Student: What surface does this nanobody cover on its target, a transposase family protein from Alphaproteobacteria?

Target: MERRGSKRFAEQISQALRAEFGGNPSSVKTVARLVNANERAVKNWFDAVNGPNGEFLIRLCRHSDQVLETVLLLSGRTELVKIRNILCAKEKLRQILALLEEIESANPDS

Starting nanobody: DVQLQESGGGLVQAGGSLRLSCAASGSNLSDGAAGWWRQAPGKEREFVARIFLSVSRKLADSVKGRFTISIDSAENTLALQMNRLKPEDTAVYYCFAQHRNLYWGQGTQVTVSS

This is the structural model for those sequences.
Amino acid sequence: MERRGSKRFAEQISQALRAEFGGNPSSVKTVARLVNANERAVKNWFDAVNGPNGEFLIRLCRHSDQVLETVLLLSGRTELVKIRNILCAKEKLRQILALLEEIESANPDS
Amino acid sequence: DVQLQESGGGLVQAGGSLRLSCAASGSNLSDGAAGWWRQAPGKEREFVARIFLSVSRKLADSVKGRFTISIDSAENTLALQMNRLKPEDTAVYYCFAQHRNLYWGQGTQVTVSS
């Protein structure tokens, strides 16, 4: 008998895998190679029979933003991503401002 | 309790456009992930598009360049703009919202005639 928390995890990892790699038999082979897992275990992840253990989950996160985002949602820690996005946006704004200053220096009548 | 209501489906000629909407209550779409899956007759549900934290987007290869996903934070509404539609896009489109739990809408039919 599957518990609700275990079903929630397995279903959401399955959804992430199918969004990232597709839902066909070749996707199972691809993921098995990427994370060095046997194909039966990977097929069970795609079919939401069970979820990966913690080590395989970490390996999946290295190869899939969809899996990583799902883990962040399940853990309630999406604020870490929001902070990083703000920092990235600030750096891109600095780069744009520097480019505009270069353009203005080359065309001072602008 | 999260509730999702889809709209905007219908019949359209190949090459045409449709805009699907999914209004959410009980959950702030901008604080999680939301997106679309579709199911054609006799086929399994297939991923279409997902937006994470209103900024990070993933689209299925079959719809890249044709579909755009967005969230209106003020109205708490998910949208899927579908351009250059093909008969292969014919399906029931289901929106989803994802935080710690995964919630689904009832689906809206999109039919693309050749």
């Amino acid at each position: 008998m599957e518990r609700r928390g275990s079903k929630r995890f397995a279903e959401q990892i399955s959804q992430a895998l199918r969004a990232e790699f597709g839902g066909n038999p070749s996707s199972v082979k691809t993921v098995a190679r990427l994370v060095n897992a046997n194909e039966r275990a990977v097929k069970n992840w795609f079919d939401a029979v069970n979820g990966p253990n913690g080590e395989f989950l970490i390996r999946l996160c290295r190869h899939s933003d969809q899996v990583l985002e799902t883990v962040l949602l399940l853990s309630g820690r999406t604020e870490l991503v929001k902070i990083r996005n703000i920092l990235c946006a600030k750096e891109k704004l600095r780069q744009i401002l520097a480019l505009l200053e270069e353009i203005e220096s080359a065309n001072p009548d602008s | 309790d999260v509730q999702l209501q889809e709209s905007g489906g219908g019949l359209v000629q190949a090459g045409g456009s449709l805009r699907l909407s999914c209004a959410a209550s009980g959950s702030n779409l901008s604080d999680g992930a939301a997106g679309w899956w579709r199911q054609a007759p006799g086929k399994e549900r297939e991923f279409v598009a997902r937006i994470f934290l209103s900024v990070s987007r993933k689209l299925a290869d079959s719809v890249k360049g044709r579909f755009t996903i967005s969230i209106d934070s003020a109205e708490n509404t998910l949208a899927l703009q579908m351009n250059r539609l093909k008969p292969e896009d014919t399906a029931v489109y289901y929106c989803f919202a994802q935080h710690r739990n995964l919630y689904w809408g009832q689906g809206t039919q999109v039919t693309v005639s050749s």

Tutor: A largely helical one. The binder's CDR3 meets target Arg8, Gln12 and Gln15, its framework covers target Gln15, Arg18 and Ala19, and its CDR2 lies along target Gln66 to Lys82. Numbering is sequential along each chain, not an antibody scheme. All structures and binding changes here come from computer predictions, not measurements.

Student: With p.Lys58Tyr in CDR2, does the binder become less sticky?

Tutor: No, it is predicted to become stickier, and this candidate becomes the incumbent. Lysine forms a salt bridge with target Glu20 and rests against Gln66. Tyrosine gives up the bridge but packs against target Gln66 and Glu69, hydrogen bonding to the latter. A ring with a polar tip seems to suit this patch, although binder Arg50 and Ser56 each lose a hydrogen bond.

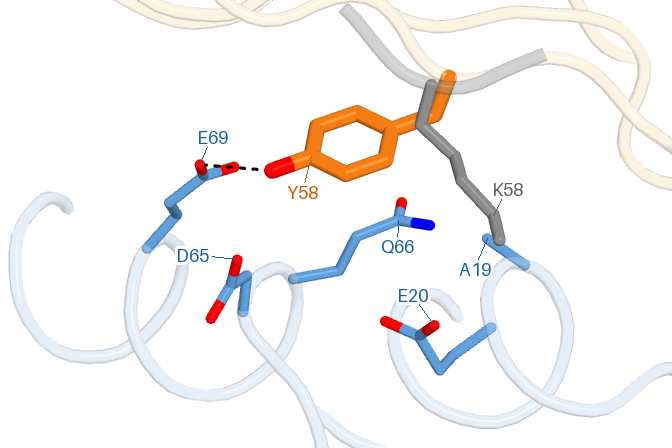
p.Lys58Tyr near target Glu20, Gln66 and Glu69, with the old side chain gray, the new one orange and target residues blue. Only one of the repeated predictions is pictured each time, with dashes for its possible hydrogen bonds; the text counts only contacts that most of the models share.

Student: Is the interaction likely to be reinforced by p.Asp31Gly in CDR1 with p.Phe52Tyr in CDR2?

Tutor: No, it is predicted to be undermined. Glycine cannot keep aspartate's salt bridge to target Lys82. Phenylalanine contacts target Glu69, Leu73, Thr78 and Val81, while tyrosine keeps only Glu69. Its hydroxyl may suit that mostly nonpolar patch poorly, but either substitution could be responsible.

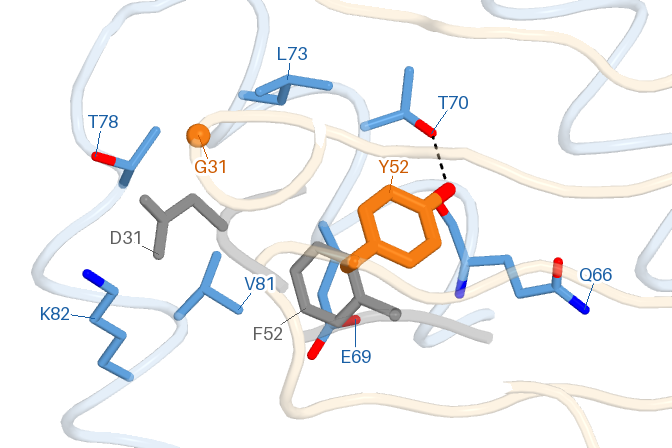
p.Phe52Tyr and p.Asp31Gly near target Glu69, Leu73 and Lys82.

Student: After p.Gly32Thr in CDR1 and p.Ser56Val in CDR2, does binding go down?

Tutor: Yes, predicted binding drops sharply. The old residues only graze target Leu73 and Glu69, and the new ones make no lasting contact. Binder Trp37 and Arg45 also let go of target Arg18, so the branched side chains may disturb how the loops sit.

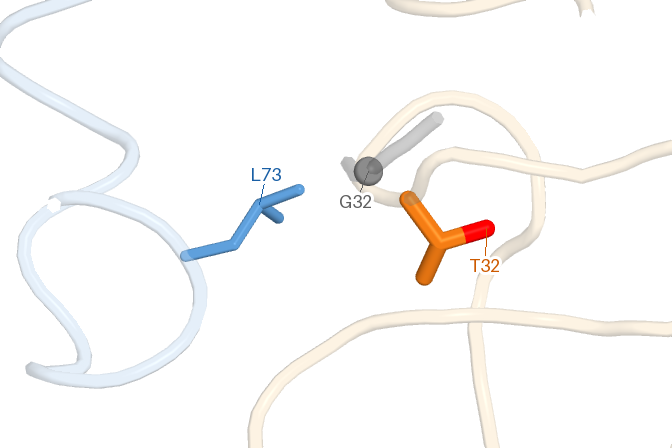
p.Gly32Thr near target Leu73.

Student: How does p.Asn101Ile with p.Leu102Phe, both in CDR3, fare against the incumbent?

Tutor: About equally, by prediction. Isoleucine drops asparagine's hydrogen bond to target Arg8, while phenylalanine covers target Gln12 and Gln15 as leucine does. A new hydrogen bond from binder Gln98 to target Thr70 may compensate.

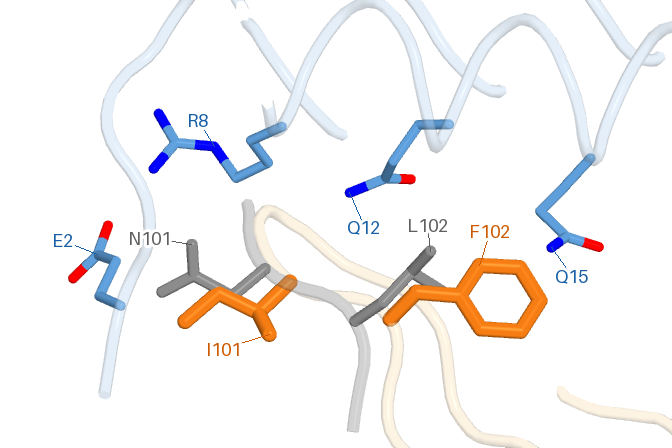
p.Leu102Phe and p.Asn101Ile near target Arg8, Gln12 and Gln15.

Student: Does p.Val55Gly in CDR2, with p.His99Tyr and p.Asn101Asp in CDR3, compromise recognition?

Tutor: Yes, modelled recognition suffers. Glycine loses valine's light touch on target Asn85, tyrosine only brushes target Leu73, and aspartate hardly reaches target Arg8, to which asparagine hydrogen bonds. The whole binder shifts, and its framework loses contacts with target Arg18.

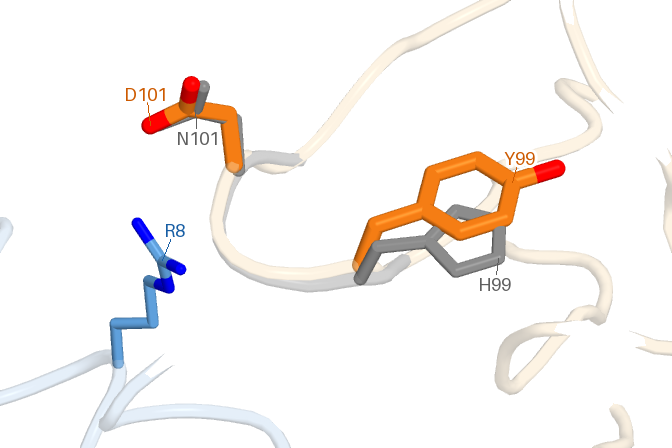
p.Asn101Asp and p.His99Tyr near target Arg8, with the old binder laid onto the new pose.

Student: With p.Phe52Leu, p.Leu53Phe and p.Leu102Asn, is the binder less sticky?

Tutor: Yes, far less in the prediction. Leu52 retains only target Glu69, while neighbouring Phe53 picks up target Leu73 but loses Lys82. Asn102 trades packing on target Gln12 and Gln15 for a hydrogen bond to Gln12. Reduced packing in both loops may be the cost.

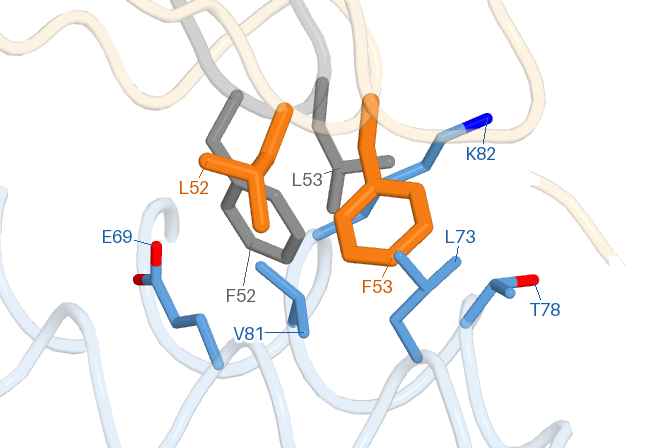
p.Leu53Phe and p.Phe52Leu near target Leu73, Thr78 and Val81.

Student: Are p.His99Tyr and p.Asn101Asp alone likely to reinforce the interaction?

Tutor: Yes, reinforcement is predicted, and both enter the incumbent. Aspartate replaces the hydrogen bond to target Arg8 with packing and a salt bridge. Tyrosine, like histidine, only skims target Gln12, Leu73 and Leu74. The charge pairing is the likelier cause, though it is not isolated. The earlier triple differs only by p.Val55Gly, which implicates that glycine in its setback.

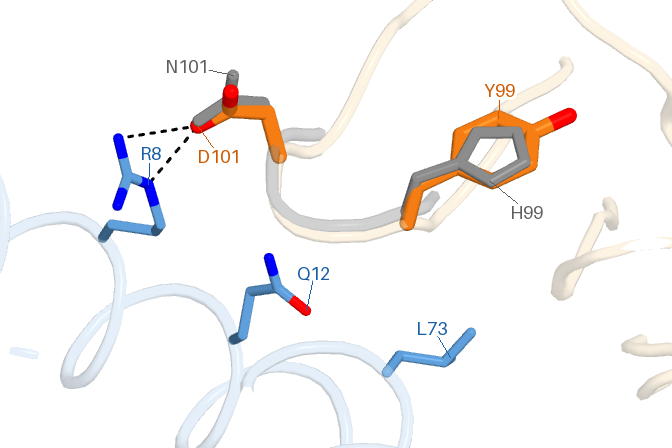
p.Asn101Asp and p.His99Tyr near target Arg8, Gln12 and Leu73.

Student: Does binding go down after p.Arg50Asn in CDR2 and p.Phe96Thr in CDR3?

Tutor: No, predicted binding stays level, so the incumbent stands. Binder position 50 exchanges a salt bridge with target Glu69 for a hydrogen bond to Gln66, and either residue at 96 just grazes target Gln15. Binder Ser56 gains a bond to that glutamate, perhaps offsetting the loss.

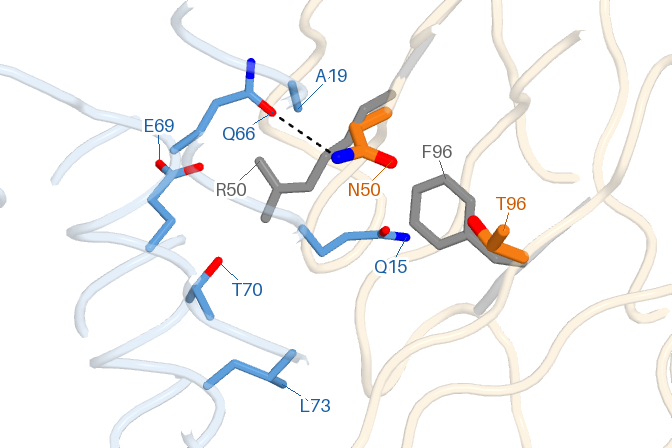
p.Arg50Asn and p.Phe96Thr near target Gln15, Gln66 and Glu69.

Student: How does p.Arg100Thr in CDR3 fare?

Tutor: It is predicted to fare about equally. Arginine's packing against target Leu74 goes, but the backbone hydrogen bond to target Gln12 stays, joined by one to Arg8. The main chain seems to do the work here.

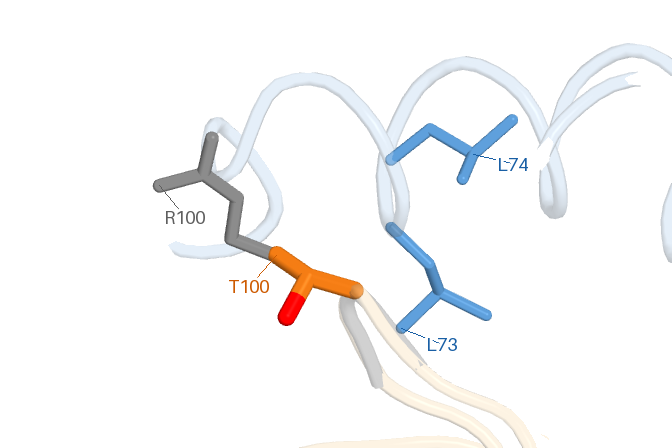
p.Arg100Thr near target Leu73 and Leu74.

Student: Does p.Tyr99Phe compromise recognition?

Tutor: No, computed recognition is essentially unaffected. Both rings lightly touch target Gln12, Leu73 and Leu74, so the hydroxyl appears dispensable.

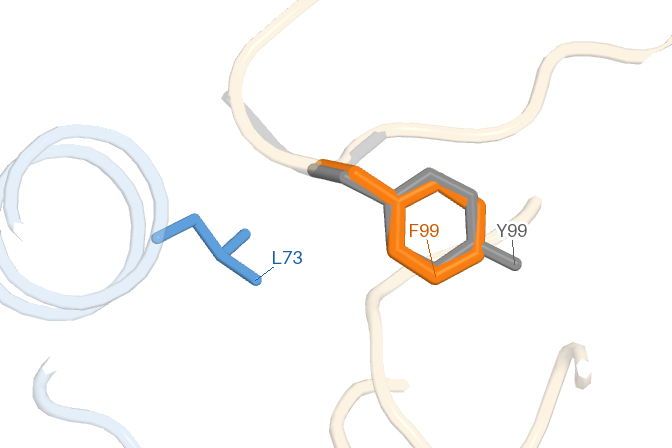
p.Tyr99Phe near target Leu73.

Student: Does p.Asp101Glu make the binder less sticky?

Tutor: No, it is predicted to be about as sticky. Glutamate preserves the packing and salt bridge with target Arg8, whose long, flexible side chain can presumably meet either acid.

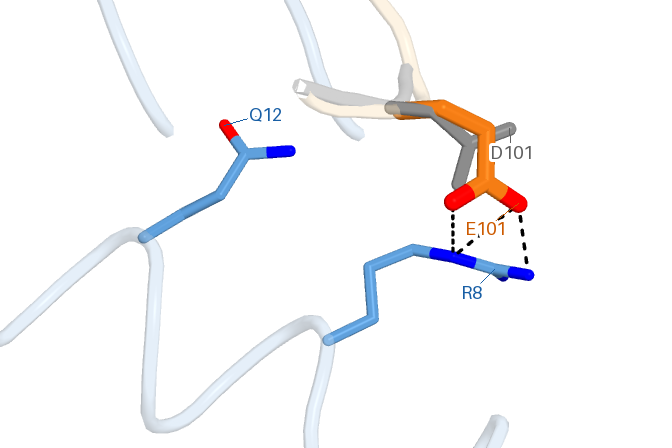
p.Asp101Glu near target Arg8 and Gln12.

Student: Is the interaction likely to be reinforced by p.Ala33Tyr in CDR1 with p.Arg100Asn?

Tutor: No, the prediction leaves it much as it is. Where alanine just touches target Leu73, tyrosine packs against it and hydrogen bonds to target Glu69 and the Gln66 backbone. Asn100 keeps the backbone bond to target Gln12. However, binder Asp31, Glu44 and Arg50 lose salt bridges, possibly cancelling the gains.

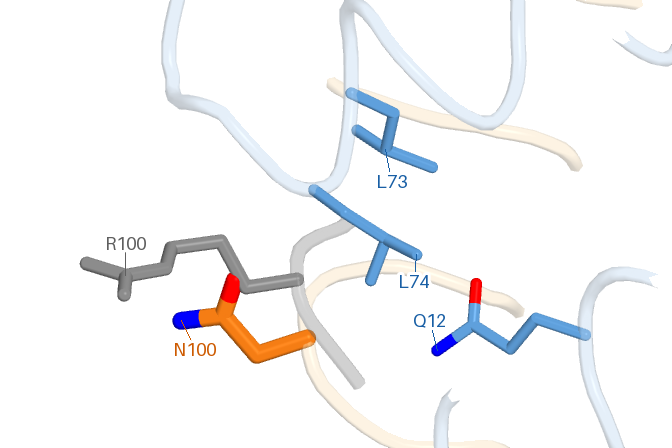
p.Arg100Asn near target Gln12, Leu73 and Leu74.

Student: After p.Phe52His, p.Tyr58Leu and CDR3's p.Gln98Val, does binding go down?

Tutor: Yes, steeply in the prediction. The incumbent uses Phe52 to cover target Leu73 and Thr78, Tyr58 to bond with target Glu69, and Gln98 to bond with target Gln12 and Thr70. Leucine and valine side chains cannot hydrogen bond, and histidine is more polar than phenylalanine. The candidate has no reliable placement, so its contacts are unknown.

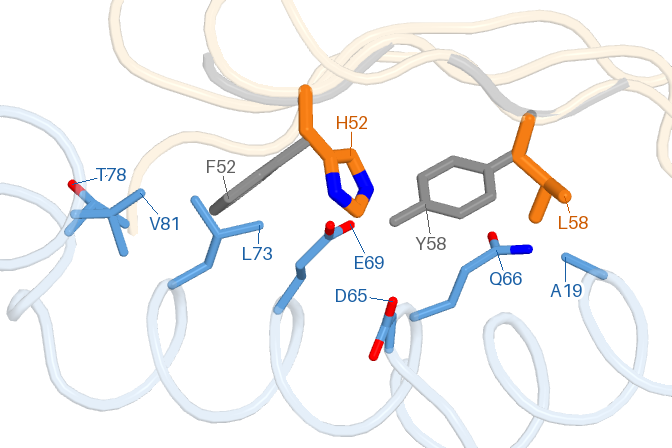
p.Phe52His and p.Tyr58Leu near target Gln66, Glu69 and Leu73, with the candidate laid onto the earlier design's pose.

Student: How does p.Leu53Ile with p.Tyr58Trp fare?

Tutor: Worse, by prediction. Tryptophan keeps tyrosine's contacts and adds target Asp65, but isoleucine loses leucine's contact with target Val81. Binder Asp31 and Gln98 also lose bonds to target Lys82 and Thr70. Either new shape might unsettle the fit.

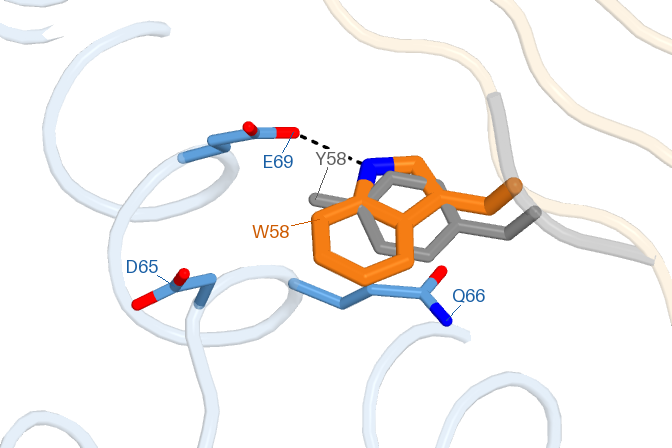
p.Tyr58Trp near target Asp65, Gln66 and Glu69.

Student: Does p.Ser30Thr in CDR1 with p.Phe52Gly compromise recognition?

Tutor: Yes, predicted recognition is compromised. Binder position 30 has no stable contact either way. Glycine leaves target Leu73 and Thr78 without phenylalanine's cover and scarcely meets Glu69, making it the likelier cause.

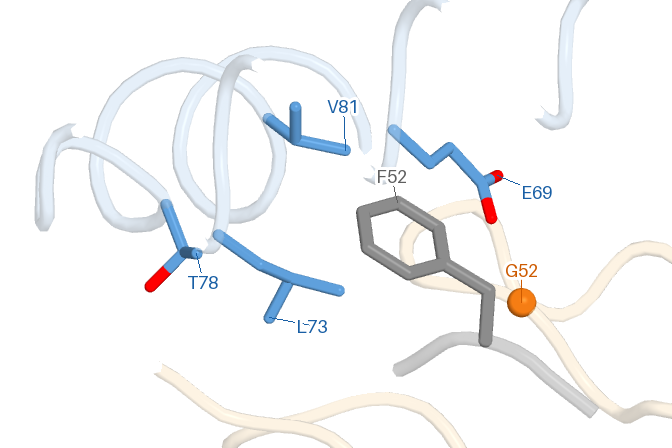
p.Phe52Gly near target Glu69, Leu73 and Thr78.

Student: With p.Gly32Trp and p.Phe52Lys, is the binder less sticky?

Tutor: Yes, it is predicted to be much less sticky. No trustworthy arrangement emerges, so explanations are guesses. Tryptophan may crowd the spot where glycine brushes target Leu73, and lysine would bring charge to the partly nonpolar surface that phenylalanine covers.

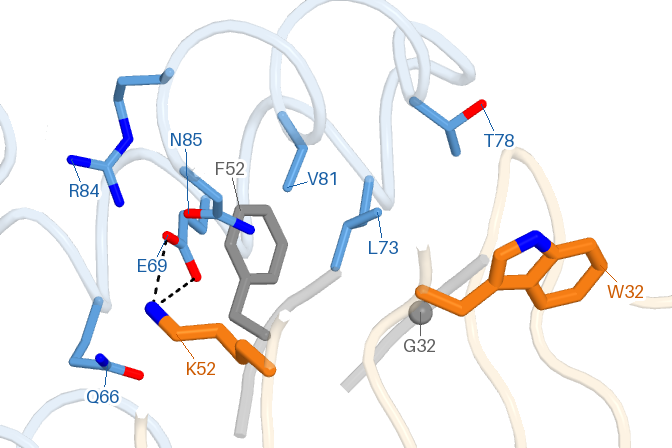
p.Phe52Lys and p.Gly32Trp near target Glu69, Leu73 and Val81.

Student: Is p.Leu102Ile likely to reinforce the interaction?

Tutor: No, it is predicted to stay about the same. Both isomers lie against target Gln12 and Gln15, suggesting that nonpolar bulk matters more than exact shape.

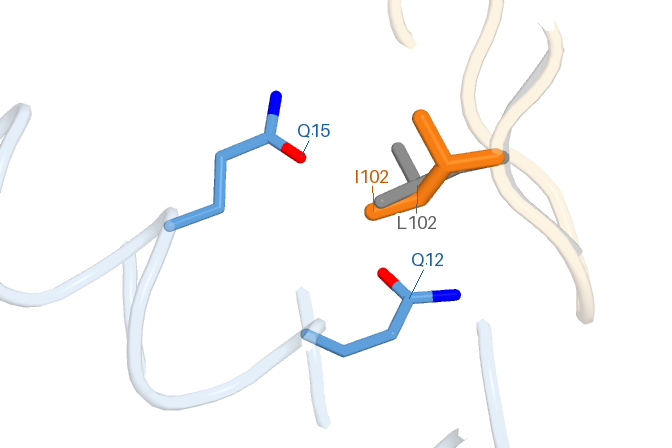
p.Leu102Ile near target Gln12 and Gln15.

Student: After p.Ala33Gly and p.Ala34Met in CDR1, plus p.Phe52Met, does binding go down?

Tutor: No, predicted binding goes up, and this becomes the incumbent. Flexible, nonpolar Met52 keeps target Glu69 and Leu73 but loses Thr78. Gly33 grazes target Leu73 as alanine does, and position 34 still has no firm contact. Binder Arg50 trades its salt bridge for hydrogen bonds to target Gln15 and Gln66, while Val55 packs against target Lys82 and Asp31 releases it. These exchanges do not clearly explain the gain or single out one substitution.

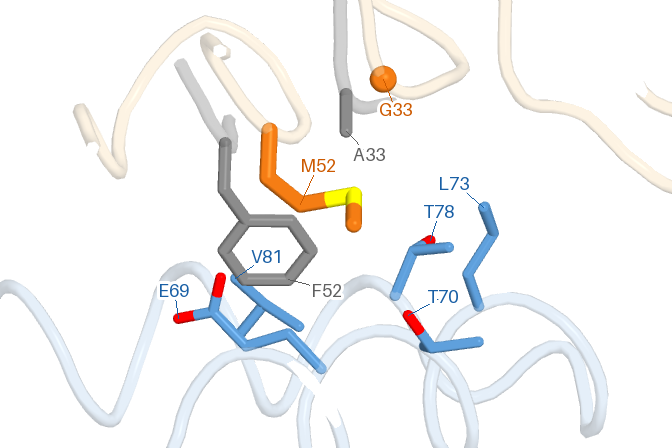
p.Phe52Met and p.Ala33Gly near target Glu69, Leu73 and Thr78.

Student: Which design is best overall?

Tutor: That last candidate, with a confidently modelled interface and predicted binding far better than the start. It carries p.Ala33Gly, p.Ala34Met, p.Phe52Met, p.Lys58Tyr, p.His99Tyr and p.Asn101Asp.

Final nanobody: DVQLQESGGGLVQAGGSLRLSCAASGSNLSDGGMGWWRQAPGKEREFVARIMLSVSRYLADSVKGRFTISIDSAENTLALQMNRLKPEDTAVYYCFAQYRDLYWGQGTQVTVSS

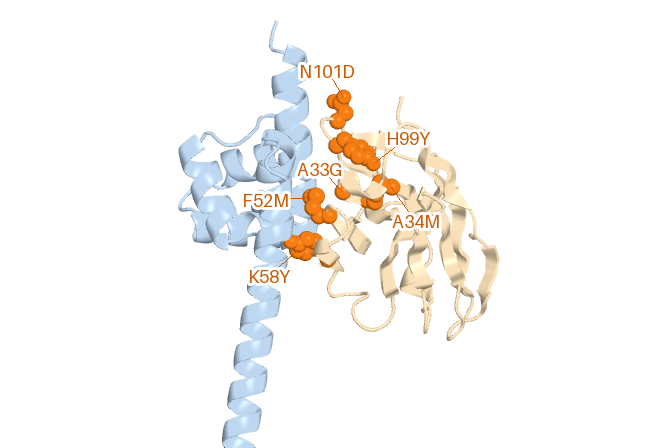
The final complex, with the target pale blue, the binder pale orange and side chains differing from the start as orange spheres.

Student: What does this target want from a binder?

Tutor: In CDR2, the predictions favor tyrosine at 58, packing and hydrogen bonding at target Glu69, and a nonpolar side chain that reaches target Leu73 from 52, namely methionine or phenylalanine. They also favor keeping Leu53 against target Thr78 and Val81.

In CDR3, they favor an acid at 101 facing target Arg8, nonpolar bulk at 102 over target Gln12 and Gln15, and Gln98 bonding to target Gln12 and Thr70. Binder positions 99 and 100 tolerate some variation. Framework Trp37, Glu44, Arg45 and Phe47, never substituted, hold the target surface around Arg18 and Ala19.

The predictions argue against glycine at binder position 55. Less certainly, since these changes come in combinations, they discourage enlarging Gly32, putting glycine, leucine or a polar or charged residue at 52, and stripping the hydrogen-bonding groups from 58 and 98.